The target was a zinc-specific metallo-regulatory protein from Bacillales. Its site combined helices, strands and loops, presenting a largely polar surface with both acidic and basic side chains. The binder was a 117-residue nanobody, numbered here sequentially rather than by an antibody scheme. All structures and outcomes were computed, and none rested on a binding measurement.

Target sequence: MNFDIAMERLKSEGFKRTPSREAILRLLEREDRYLSAGDVRKALADEHPKMSQDTVYRNLSSFSEMKILEETELGGERKFRMHCDRHGHHHHFICMECGRTEELDVCPMEQVSRALPSFVIDDHKFEVYGQCPDCRTAG

Starting nanobody: EVQLVESGGGLVQPGGSLTLSCAASGFPVSSLPLAWYRQAPGKKRELVAYITLGGRTNYMKSVKGRFTISRDNAKNSVYLQMNSLRAEDTAVYYCAAFNMKEDDEYWGQGTLVTVSS

In the starting model, the binder's Y37, Y50, F98, M100 and E105 gathered around target R58. CDR2 also met target Y57, E65, E71 and R78, while CDR3 lay against the target loop from G14 to K16. Each variant was made from, and compared with, the best design so far, called the incumbent.

## Variant 1: R56E+M100V

R56E+M100V was predicted to be strongly deleterious. Binder R56 had formed a salt bridge with target E71, and M100 had packed against target F15, R58 and N59. Glutamate would face E71 with a like charge, and the short, branched valine probably lacked methionine's reach. The variant could not be placed reliably on the target, so both explanations remained inferences.

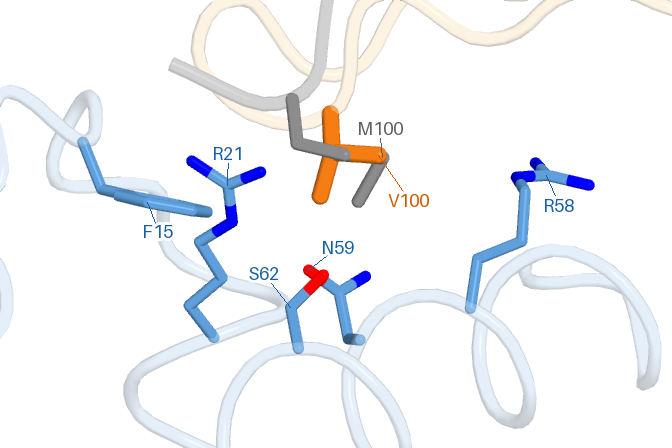
M100V is shown with the old side chain in gray, the new one in orange, and target F15, R21, R58, N59 and S62 in blue. These views use one predicted model apiece and draw its polar contacts as dashes; a bond that most other predictions lack is treated as absent in the text.

## Variant 2: S31T+L53P

The prediction for S31T+L53P was neutral, and the starting design stayed. Neither serine nor threonine at binder position 31 made a lasting contact, and proline at 53 only grazed target E65, as leucine had. Side chains so peripheral apparently had little to gain or lose.

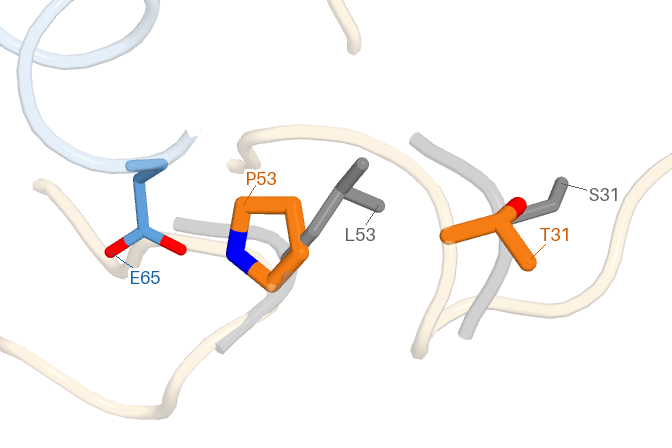
L53P and S31T are shown with target E65.

## Variant 3: F98Y+K101Y

Two CDR3 substitutions, F98Y+K101Y, were computed to be highly deleterious. Binder F98 had rested on target R58, while K101 had lain along target G14 and F15 and made a backbone-to-backbone hydrogen bond with K16. No dependable pose emerged. An added hydroxyl might have crowded the space around R58, or a rigid ring might have fitted the loop less well than flexible lysine.

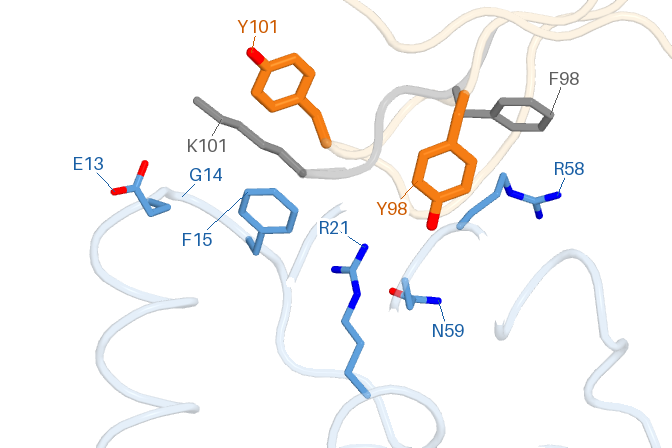
K101Y and F98Y are laid onto the earlier design's pose, with target E13, G14, F15, R21, R58 and N59.

## Variant 4: L53Y+F98M

L53Y+F98M had a large deleterious effect in the prediction, and its binding geometry was uncertain. Methionine removed the flat ring that binder F98 had offered target R58, a shape well suited to arginine. Position 53 had tolerated proline, but a bulky tyrosine near target E65 could also have contributed.

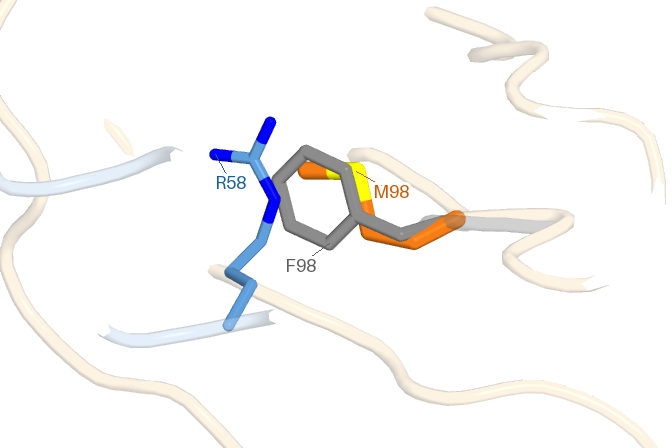
F98M is shown beside target R58.

## Variant 5: R56K+D103T

R56K+D103T was predicted to be beneficial and became the incumbent. Binder K56 preserved the salt bridge to target E71 and added packing against it, although it still sat close to the like charge of target R78. Binder T103 only brushed target K16, T18 and R21, much as aspartate had brushed the latter two. A better fit to E71 was a plausible cause, but neither substitution was tested alone.

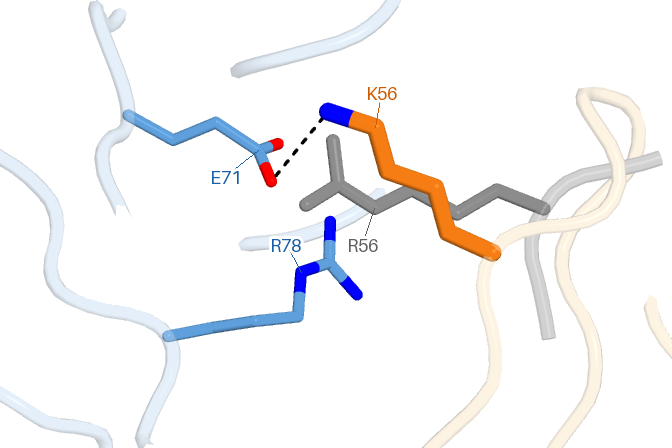
R56K is shown with target E71 and R78.

## Variant 6: Y50R+F98I

Modelling found Y50R+F98I severely deleterious. In the incumbent, binder Y50 had packed against target Y57 and R58, and F98 against R58. With both rings gone, no convincing complex was obtained. Arginine at 50 would also have brought positive charge toward a target arginine, possibly compounding the loss of packing.

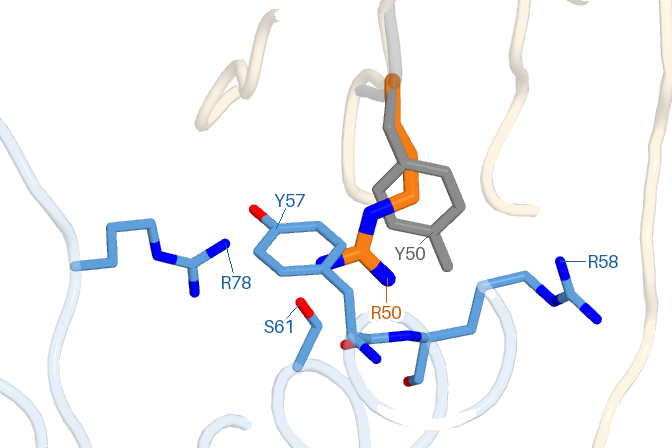
Y50R is superimposed on the earlier design's pose, with target Y57, R58, S61 and R78.

## Variant 7: F98L+T103D

F98L+T103D was predicted to be strongly deleterious. Binder L98 still touched target R58, the restored D103 packed against target T18, and Y50 gained contact with target S61. These contacts did not explain the decline. Leucine may have been a poor stand-in for an aromatic face, but the reversion at 103 could have shared responsibility.

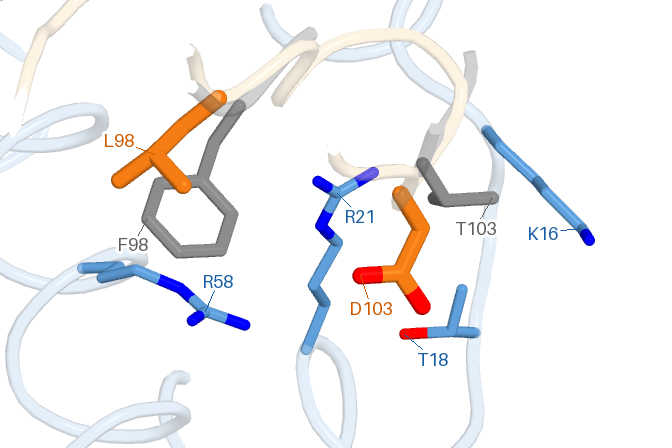
T103D and F98L are shown with target K16, T18, R21 and R58.

## Variant 8: M100A+K101F

For M100A+K101F, the computed effect was sharply deleterious, with no trustworthy placement on the target. Alanine removed most of the side chain that had spanned target F15, R58 and N59. Phenylalanine replaced the lysine lying along target G14 and F15. Either substitution might also have disturbed this segment's backbone hydrogen bonds to target R21 and K16.

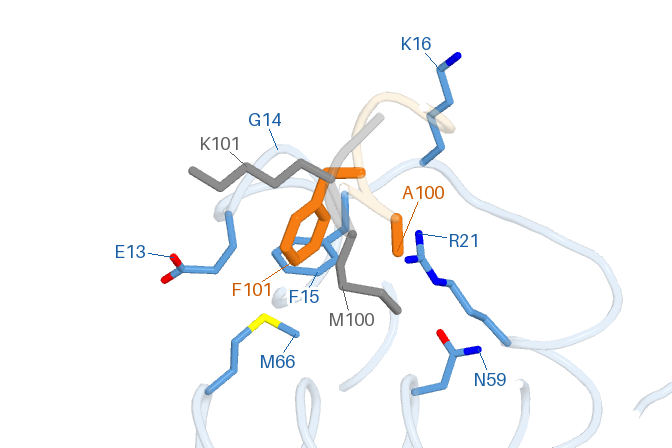
M100A and K101F are laid onto the earlier design's pose, with target E13, G14, F15, K16, R21, N59 and M66.

## Variant 9: Y50L+M100I

Y50L+M100I was expected to be highly deleterious, and its pose was unresolved. Both new side chains were hydrophobic, which suggested that shape mattered too. Leucine lacked the broad ring that had met target Y57 and R58, and isoleucine, branched near the backbone, might not have followed methionine's path among target F15, R58 and N59.

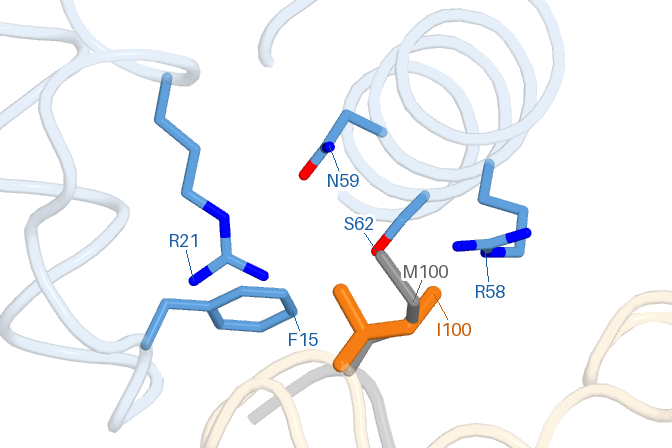
M100I is shown among target F15, R21, R58, N59 and S62.

## Variant 10: L32Y+G54L

A beneficial effect was predicted for L32Y+G54L, and both substitutions were carried forward. Binder L54 kept glycine's backbone hydrogen bond to target E65 and added packing against that residue. Elsewhere, binder Y37 lost a hydrogen bond to target D54, and K56 lost its packing on target E71. The new leucine contact may have outweighed these losses, although Y32, which like its predecessor made no steady contact, could have helped indirectly.

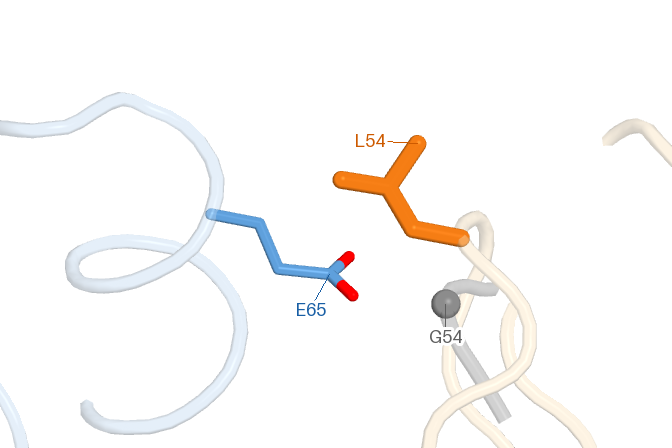
G54L is shown beside target E65.

## Variant 11: N58D

The single substitution N58D was predicted to be beneficial, giving a new incumbent. Binder D58 retained the hydrogen bond to target Y57 and the packing against target R78, but no longer packed against Y57. Binder K56 gained packing on R78, and framework K64 gained a hydrogen bond to the backbone of target G76. A negative charge of nearly unchanged size probably suited the neighbourhood of R78, even without a modelled salt bridge.

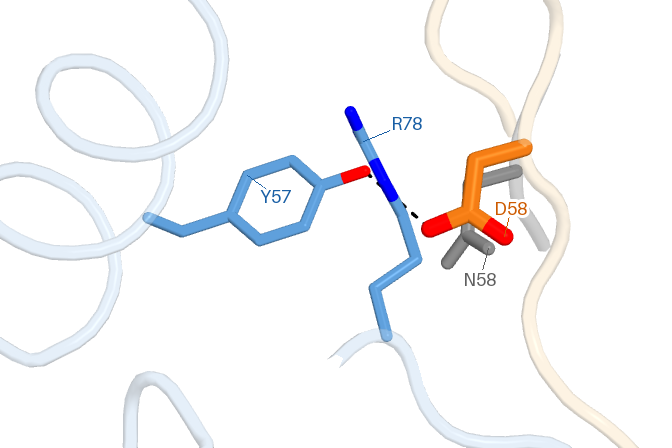
N58D is shown with target Y57 and R78.

## Variant 12: F98D+E102Y

F98D+E102Y came out as strongly deleterious in the prediction, and no reliable pose was found. Binder E102 had only skimmed target K16, whereas F98 had packed directly against target R58. Aspartate could in principle pair with that arginine, but charge apparently did not make up for the ring. A cost from the new tyrosine could not be excluded.

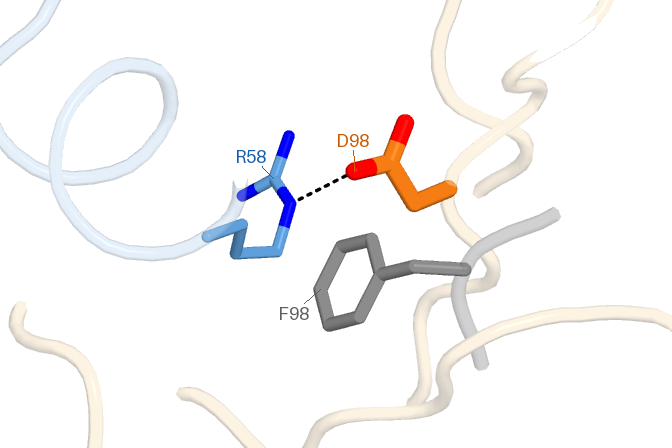
F98D is shown beside target R58.

## Variant 13: L54F+T103A

L54F+T103A was computed to be deleterious. Binder F54 made the same kinds of contact with target E65 as leucine had, and A103 stayed at the fringe, near target T18 and R21. The hydrogen bond from binder K64 to target G76 disappeared, but the contacts at the substituted positions offered little explanation.

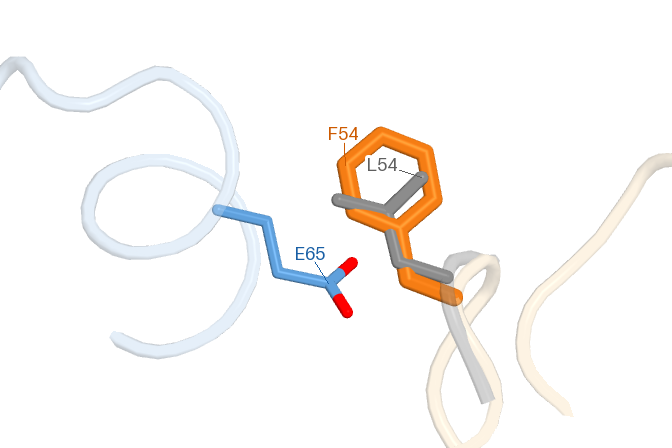
L54F is shown with target E65.

## Variant 14: K56F+E102Q

The predicted effect of K56F+E102Q was deleterious. Binder F56 gave up the salt bridge to target E71 and the packing against R78, leaving only a glancing contact with target E65. Position 102 remained marginal, so the missing charge pair was the likelier cause.

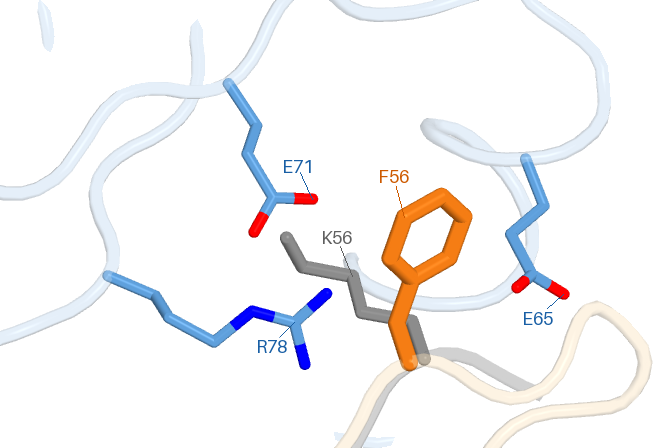
K56F is shown with target E65, E71 and R78.

## Variant 15: Y50L+T52K

Y50L+T52K was predicted to be severely deleterious. Binder L50 reached target Y57 but no longer R58. K52 packed against target S61 and E65, yet lost threonine's hydrogen bond to E65 and brought positive charge near target R78. Binder D58 gained a salt bridge with R78, which apparently did not compensate, and the contacts of binder K56 with R78 and K64 with target G76 were also lost.

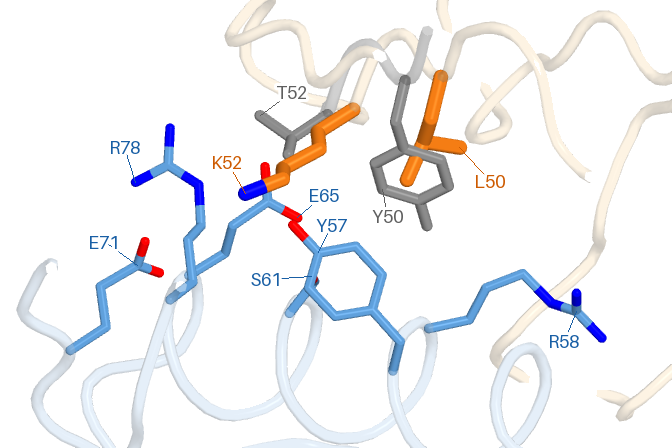
T52K and Y50L are shown with target Y57, R58, S61, E65, E71 and R78.

## The resulting design

Variant 11 was the best overall, carrying L32Y+G54L+R56K+N58D+D103T. It was predicted to be far better than the start, with a confidently modelled interface.

Final nanobody: EVQLVESGGGLVQPGGSLTLSCAASGFPVSSYPLAWYRQAPGKKRELVAYITLLGKTDYMKSVKGRFTISRDNAKNSVYLQMNSLRAEDTAVYYCAAFNMKETDEYWGQGTLVTVSS

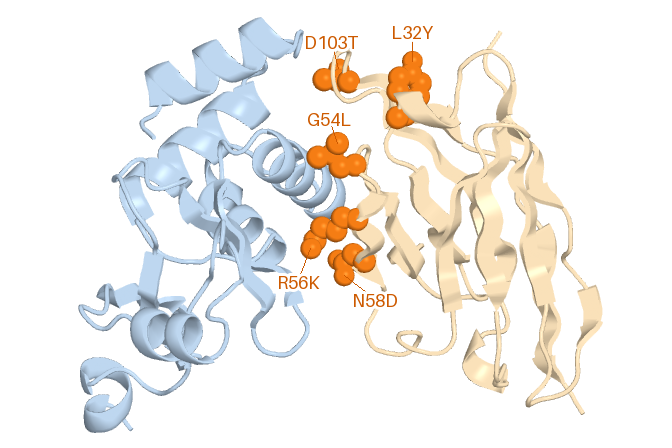
The whole final complex is shown with the target in pale blue, the binder in pale orange, and side chains differing from the start as orange spheres.

The predictions favored a binder that surrounded target R58 with aromatic rings at 50 and 98, a hydrogen bond from Y37 and a salt bridge from E105. They also favored long, flexible side chains at binder M100 and K101, against the target loop around F15. Every variant altering position 50, 98, 100 or 101 fared far worse, although each carried two substitutions.

In CDR2, the preferred pattern was a small hydrogen-bonding threonine at 52 and a leucine at 54 against target E65, a positive residue at 56 for target E71, and aspartate at 58 beside target Y57 and R78. The framework contributed too, with L47 on target Y57 and K64 reaching target E73 and G76. The predictions argued against replacing the rings around target R58, shortening or branching M100, removing the positive charge at 56, or adding one at 50 or 52.